The target is an ATP-cone domain-containing protein from the Microgenomates group, with this sequence: MEIQVRKRDGNLEPWSYDKLVAAIGKAGIPVQEAEEIASSVQSWAQQSAVDGNIDSTQIRDKVIEALKSQFPSESRNFETYKKE

The starting binder is a 120-residue nanobody (VHH): QVQLVESGGGVVQPGRSLRLSCAASGFRPILLAMGWYRQAPGKQRELVASIKVIADLTNYADSVKGRFTISRDNSKNTMYLQMNSLKPEDTAVYYCATKVLRQGQYNDYWGQGTQVTVSS

Computed backbone of the complex, before any changes:
């Protein structure tokens, strides 16, 4: 099932696993951990989407939660990086 | 290294409840899954309940659905198994287990087990 991401301005864009992996990696997360987190968040998004849509803020919050245990400083970097 | 410590086992009458706890300590890798397994005398170890942590997905063995509930406290890195309506066939050693990812490596960790005995 194809998921659409609702951005803060209301625009929709298609879900991109690769975009999510890259965003997590830019926060300083090693690639294998970034891929595992992105894969798990994708599974969560597929079960949590409403009519195929999920808010970008929900995705960000899920990633931050996944990072806190091992990468607390990097979770703050991810939060700041996504605040555009 | 992750250390797992189970508690809450004991001897109870049929129909009663127990709550098992599993505290994780030591190093804090990315926690992928947590679960409870049990092994009765003369039987193979079987999965009872599990959580895929990031996806927030729970799974239960058919024999315990509706009676057992797995949960976790994110702030304490602690997992629980609420066992209601206990039956003699639930008698077993219960093990807490985790699957983790650390420095590109997947690892499984196991607790020492706690005995649960259901008898009249």
């Amino acid at each position: 099932m194809e998921i659409q991401v609702r951005k803060r301005d209301g625009n929709l864009e298609p879900w991109s696993y690769d975009k999510l992996v890259a965003a997590i990696g830019k926060a300083g997360i090693p690639v294998q951990e970034a891929e595992e987190i992105a894969s798990s968040v994708q599974s969560w998004a597929q079960q949590s989407a409403v009519d195929g849509n999920i808010d970008s803020t929900q995705i960000r919050d899920k990633v931050i939660e996944a990072l806190k245990s091992q990468f607390p400083s990097e979770s703050r970097n991810f939060e700041t990086y996504k605040k555009e | 290294q992750v250390q797992l410590v189970e508690s809450g086992g004991g001897v109870v009458q049929p129909g009663r409840s127990l709550r098992l706890s599993c505290a994780a300590s030591g190093f804090r890798p990315i926690l992928l899954a947590m679960g409870w397994y049990r092994q009765a005398p003369g039987k193979q170890r079987e999965l009872v309940a599990s959580i895929k942590v990031i996806a927030d997905l729970t799974n239960y063995a058919d024999s315990v659905k509706g009676r057992f509930t797995i949960s976790r406290d994110n702030s304490k890195n602690t997992m629980y198994l609420q066992m209601n309506s206990l039956k003699p066939e639930d008698t077993a050693v219960y093990y807490c287990a985790t699957k983790v990812l650390r420095q590109g490596q997947y690892n499984d960790y196991w607790g020492q087990g706690t005995q649960v005995t259901v008898s009249s």

Residues are numbered sequentially along each chain, not by an antibody scheme. All structures and mutation effects described here come from computational prediction, and none has been measured.

The site is mostly helical. One stretch of the target runs from Q32 to Q47 and presents the acidic E33 and E36, the hydrophobic I37 and the small, polar S40. A second, from K62 to E74, includes A66, Q70 and the loop residue F71. The nanobody's CDR1 and CDR2 loops each reach both stretches, while CDR3 lies against E33 and E36. Each round compares one mutation with the reference, meaning the best design so far.

Round 1 tests R28K in CDR1, where the arginine only grazes the target's S69 and Q70. The variant ranks about level with the reference, so R28 stays. The lysine rests against S69 and forms a backbone hydrogen bond with it. A contact can thus appear in a model without improving the design.

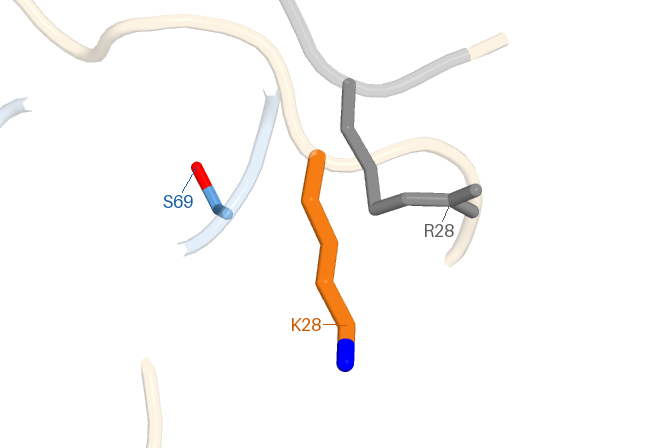
R28K beside target S69, with the old side chain in gray, the new one in orange and the target in blue. Throughout, dashed lines are the polar contacts of just the one model drawn; the discussion ignores those that don't recur across predictions.

Round 2 moves to CDR2 with A55E. The small alanine makes only faint contact with target residues S40, S43, W44 and Q47. The mutation is predicted to stabilize the complex greatly, and this variant becomes the reference. E55 lies against S40 and hydrogen bonds to it, and the neighboring binder residue I54 gains contact with the target's V41. A longer, polar side chain probably reaches a helix surface that alanine leaves uncovered, and it may help to seat the rest of the loop.

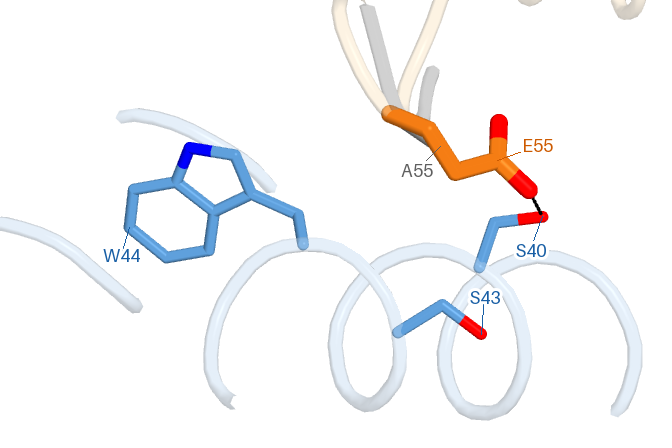
A55E with target residues S40, S43 and W44.

Round 3 tries I54T next door. This isoleucine sits among the target's I37, S40, V41, K62 and A66, and has a backbone hydrogen bond to K62. The variant ranks far worse and is dropped. It cannot be placed on the target with confidence, so there are no new contacts to interpret. Threonine branches as isoleucine does but is shorter and carries a hydroxyl, which likely makes it a poor filler for the largely nonpolar space between the helices.

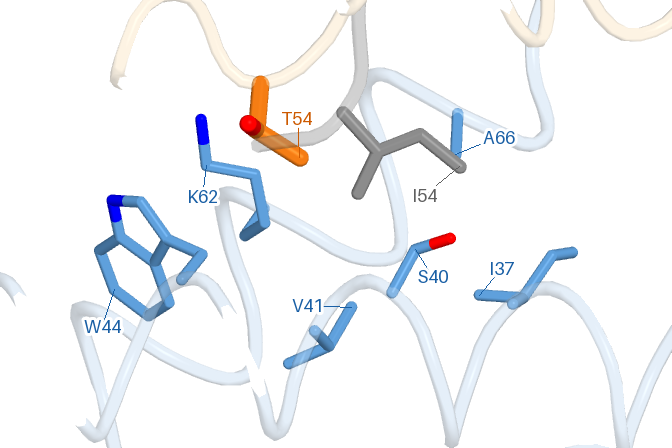
I54T laid onto the reference pose, among target residues I37, S40, V41, W44, K62 and A66.

In round 4, G104Y changes a CDR3 glycine that makes backbone hydrogen bonds to the target's Q32 and E33. This is expected to hurt badly, and the glycine is kept. The prediction yields no reliable arrangement of the two proteins. Glycine allows a close approach and backbone angles that other residues resist, so tyrosine may either crowd the target or distort the turn.

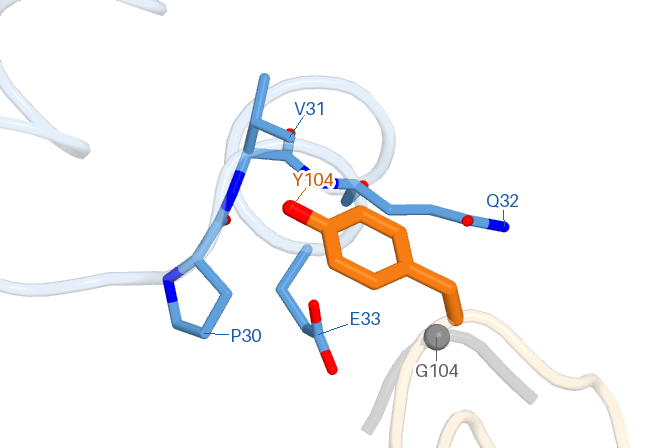
G104Y laid onto the reference pose, near target residues P30, V31, Q32 and E33.

Round 5 stays in CDR3 with R102S, at an arginine that brushes E33 and Q70 of the target. The ranking hardly moves, and the reference stands. Serine retains just a light touch on E33. Although an arginine near a glutamate looks useful, neither its charge nor its length seems to contribute much here.

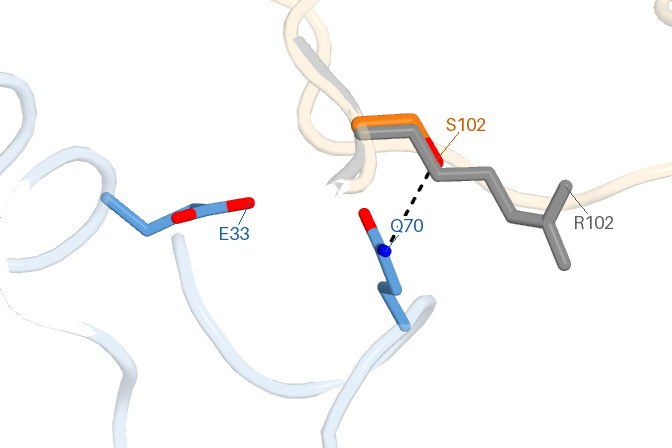
R102S with target residues E33 and Q70.

Round 6 makes I30V in CDR1. The isoleucine lies against the target's E33, I37 and F71, with a backbone hydrogen bond to Q70. The mutation is predicted to destabilize the complex and is set aside. Valine keeps all the same partners, so the contacts alone do not explain the loss. Being one carbon smaller, it plausibly fills the hydrophobic patch at I37 and F71 less snugly.

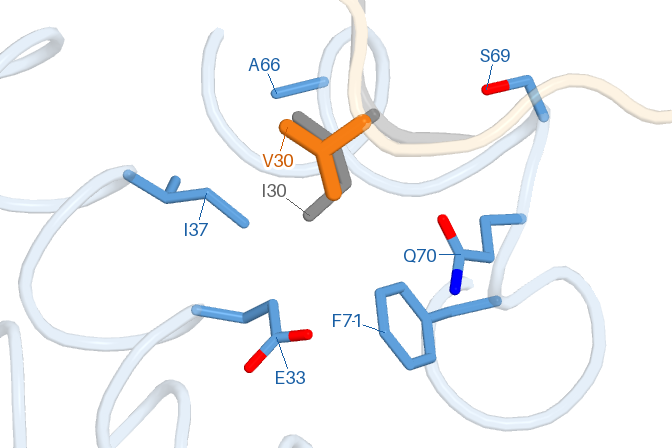
I30V amid target residues E33, I37, A66, S69, Q70 and F71.

Round 7 tests L32R, at a CDR1 leucine that rests on the target's E36. The variant ranks far below the reference, and L32 remains. No trustworthy binding geometry emerges for it. One might expect arginine to pair with the glutamate, but a glutamate also has a nonpolar stem. Leucine may be covering that stem in a space ill suited to a long, charged group.

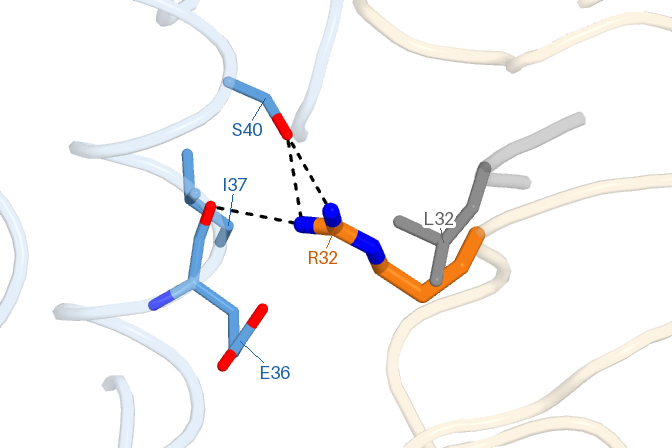
L32R with target residues E36, I37 and S40.

Round 8 returns to CDR2 for E55Q, changing the glutamate that touches and hydrogen bonds to the target's S40. The effect is predicted to be neutral, so E55 is retained. Glutamine still lies against S40, though without the hydrogen bond. This suggests that the advantage over alanine depends less on that bond or on negative charge than on a polar side chain of this length and shape.

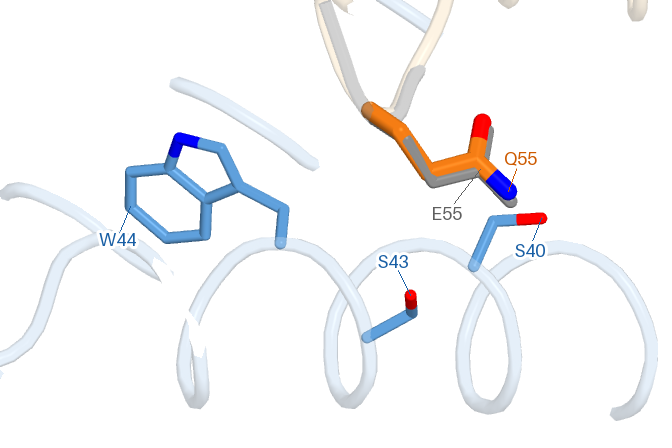
E55Q beside target residues S40, S43 and W44.

Round 9 introduces P29A in CDR1, where the proline skims the target's S69 and Q70. The mutation is expected to help, and it joins A55E in the reference. Alanine itself makes only slight contact with Q70 and F71. The adjacent binder residue R28, however, now leans on F71 and forms a salt bridge with the target's E74, while G104 in CDR3 loses its backbone hydrogen bond to Q32. Removing the proline ring probably frees the loop to place its neighbor more favorably.

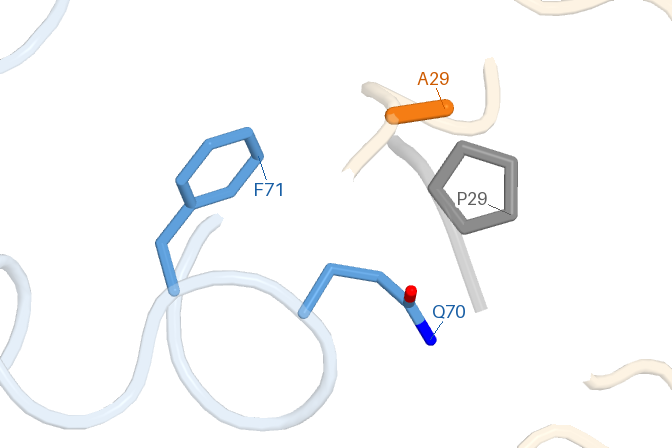
P29A with target residues Q70 and F71.

Round 10 tries R28L, replacing the arginine that now contacts the target's F71 and E74. The variant ranks worse, and arginine stays. Leucine has a backbone hydrogen bond to Q70 but neither of the arginine's interactions. Elsewhere, binder D56 gains a salt bridge with target K62 and binder G104 regains its bond to Q32, evidently without making up the difference. The likely cost is the loss of a long, positive side chain that can lie along F71 and still reach E74.

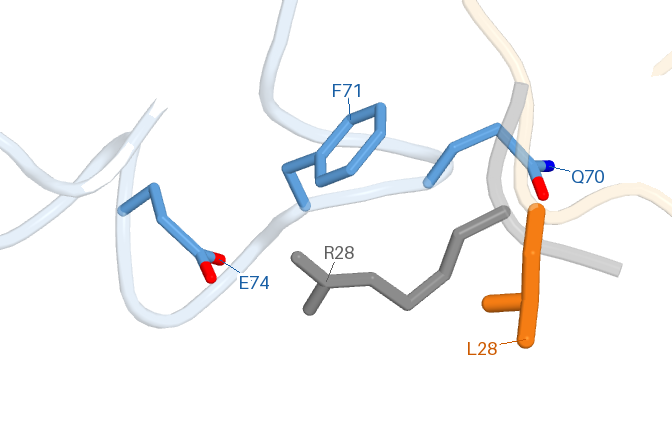
R28L with target residues Q70, F71 and E74.

In round 11, E55V puts valine in place of the CDR2 glutamate that sits on the target's S40. It is predicted to destabilize the complex severely and is not kept. Valine contacts W44 instead of S40, and binder D56 pairs with target K62 while also coming close to the like-charged E65. That repulsion may add to the penalty. Across the variants at position 55, the simplest reading is that glutamate and glutamine cover S40, whereas the short, nonpolar alanine and valine do not.

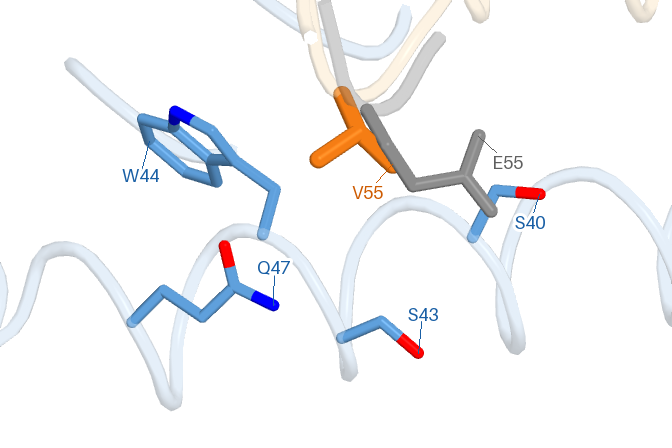
E55V among target residues S40, S43, W44 and Q47.

Round 12 tests L57Y, at a CDR2 leucine lying against the target's Q47. The two designs rank about equally, leaving the reference as it is. Tyrosine finds no consistent partner on the target. Since giving up the Q47 contact costs so little, it is probably a peripheral part of the interface.

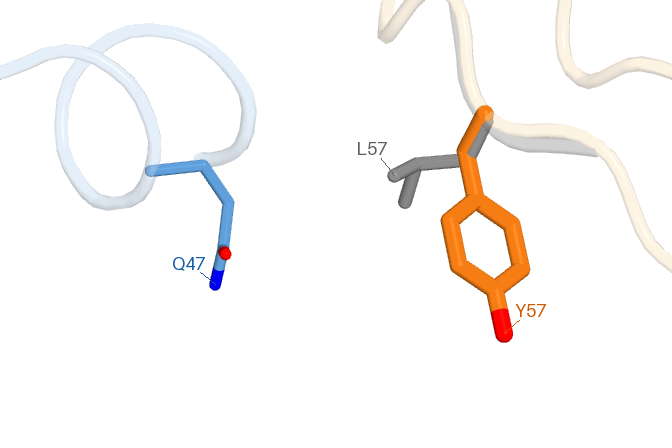
L57Y with target residue Q47.

Round 13 makes F27R in CDR1, where the phenylalanine has only a glancing contact with the target's Q70. The mutation is predicted to stabilize the complex and is carried forward with P29A/A55E. Arginine scarcely touches Q70 either, but binder residues G26, R28 and A29 all gain backbone hydrogen bonds to it. The benefit therefore looks indirect. Exchanging an aromatic ring for a flexible, water-loving side chain may let the loop settle around Q70, whose amide can both donate and accept hydrogen bonds.

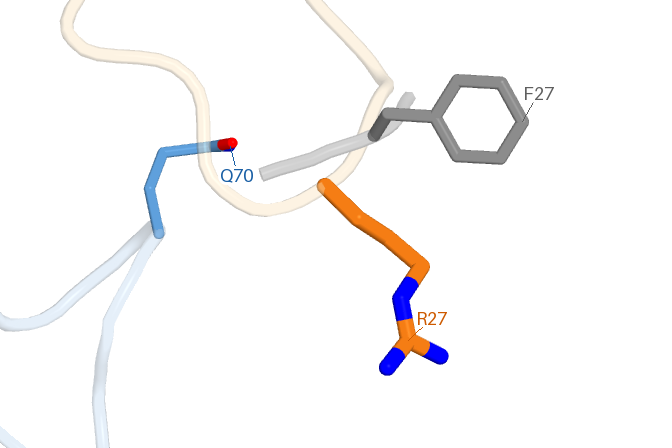
F27R beside target residue Q70.

Round 14 turns to CDR3 with L101Y. The leucine lies across Q32, E33 and E36 of the target. The mutation is expected to hurt, so L101 stays. Tyrosine touches the same residues, and binder R28 gains a backbone-to-backbone hydrogen bond with Q70. However, binder G104 loses its bond to E33, I54 loses contact with I37, and the framework residue N74 loses a hydrogen bond to the backbone of target E65. The bulky ring may shift the whole nanobody enough to loosen distant contacts.

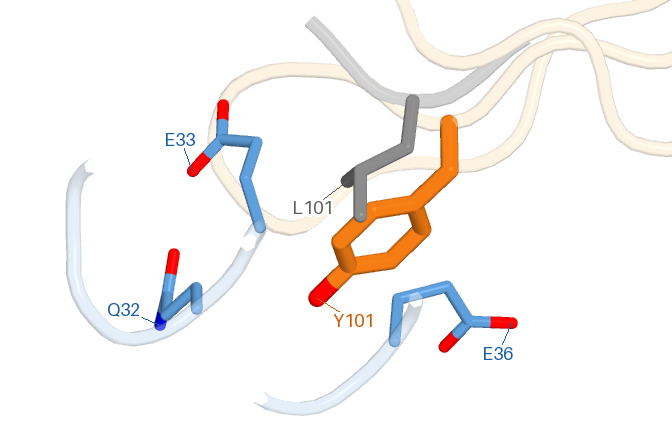
L101Y with target residues Q32, E33 and E36.

Round 15 tries A29Q, at the CDR1 alanine that now has a backbone hydrogen bond to the target's Q70. No real change is predicted, and alanine is retained. Glutamine preserves the bond and adds some packing against Q70, to no clear benefit. This fits the idea that the gain at position 29 comes from removing proline, more than from any particular replacement.

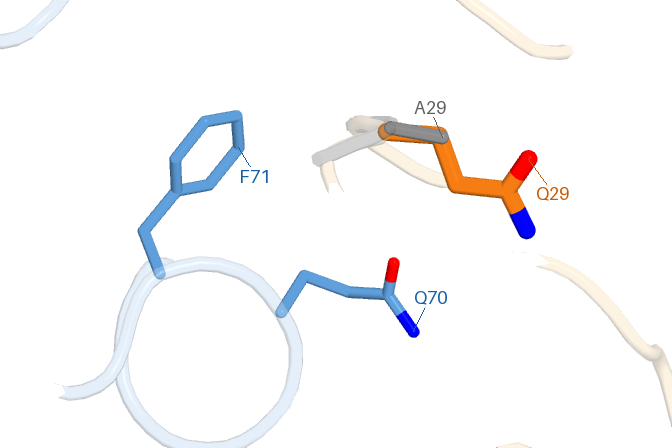
A29Q near target residues Q70 and F71.

In round 16, L101I revisits the leucine spanning the target's Q32, E33 and E36. The variant ranks alongside the reference and does not replace it. Isoleucine keeps those contacts, although binder N74 again loses its bond to target E65. The position appears to accept either aliphatic isomer more readily than a large ring, and the N74 bond alone is unlikely to explain the result with tyrosine.

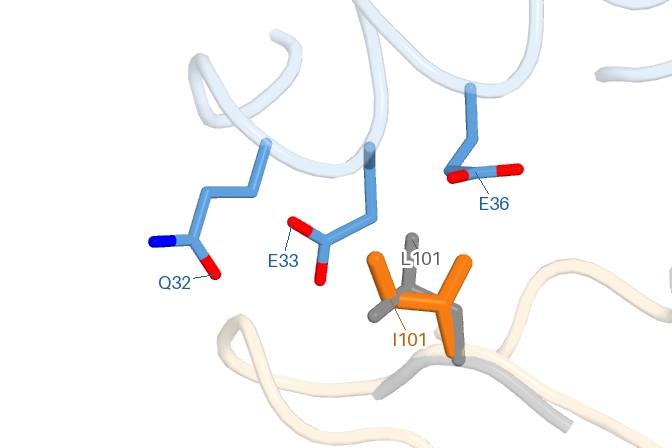
L101I beside target residues Q32, E33 and E36.

Round 17 tests R27K, at the CDR1 arginine on the fringe of the target's Q70. It is expected neither to help nor to hurt, and R27 stays. Lysine touches Q70 just as lightly, while binder L101 loses contact with target Q32. Both long, positive residues seem to serve here, though these variants cannot distinguish a benefit of charge from a benefit of removing phenylalanine.

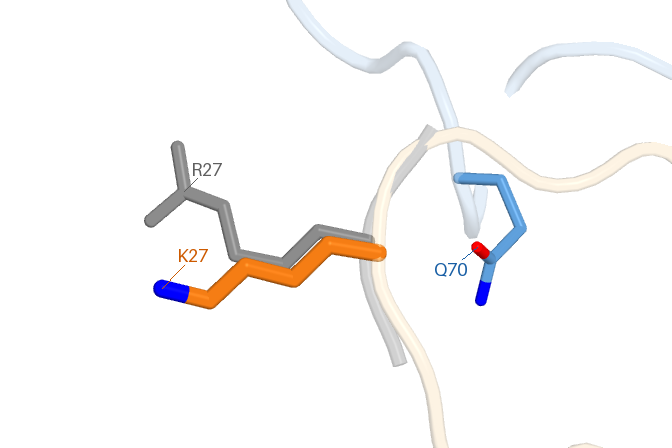
R27K with target residue Q70.

Round 18 tries L57I, at the CDR2 leucine that rests on the target's Q47. The predicted stability of the complex is about the same, and leucine is kept. Isoleucine also lies against Q47. Together with the tyrosine variant, this suggests that the position is tolerant of different side-chain shapes.

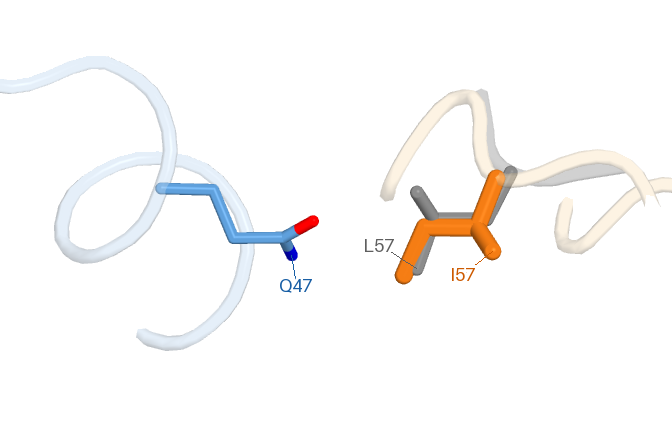
L57I beside target residue Q47.

Round 19 makes Q103N in CDR3, where the glutamine forms a backbone hydrogen bond to the target's E33. The ranking is essentially unchanged, so the reference holds. Asparagine makes the same bond, which probably does not rely on the length of this side chain.

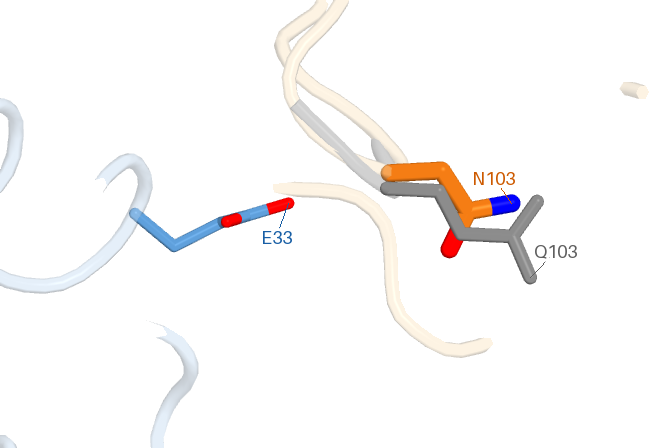
Q103N with target residue E33.

The best design overall carries F27R/P29A/A55E. It ranks far better than the starting nanobody, and its interface is predicted with confidence. Its sequence is: QVQLVESGGGVVQPGRSLRLSCAASGRRAILLAMGWYRQAPGKQRELVASIKVIEDLTNYADSVKGRFTISRDNSKNTMYLQMNSLKPEDTAVYYCATKVLRQGQYNDYWGQGTQVTVSS

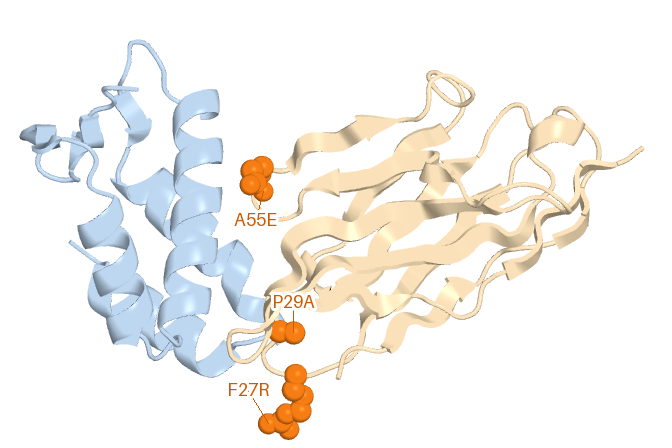
The whole final complex, with the target in pale blue, the binder in pale orange and the side chains of F27R/P29A/A55E as orange spheres.

Against this target, the predictions favor a binder built around well-fitted aliphatic side chains. These are I54 between the target's helices, I30 on its I37 and F71, L32 on its E36, and leucine or isoleucine at position 101 across Q32, E33 and E36. They also favor glutamate or glutamine at binder position 55 to cover target S40, and glycine at 104, where CDR3 runs close to target E33. In CDR1, they prefer arginine at 28 to reach target F71 and E74, arginine or lysine at 27, and alanine or glutamine at 29, a combination that appears to let the backbone hydrogen bond to target Q70. Binder positions 57, 102 and 103 tolerate the substitutions tried.

The predictions disfavor a smaller residue at binder position 30, a smaller, polar one at 54, and a short, nonpolar one at 55. They likewise count against phenylalanine at 27, leucine at 28, proline at 29, tyrosine at 101 or 104, and arginine at 32, despite the acidic target residue beside it.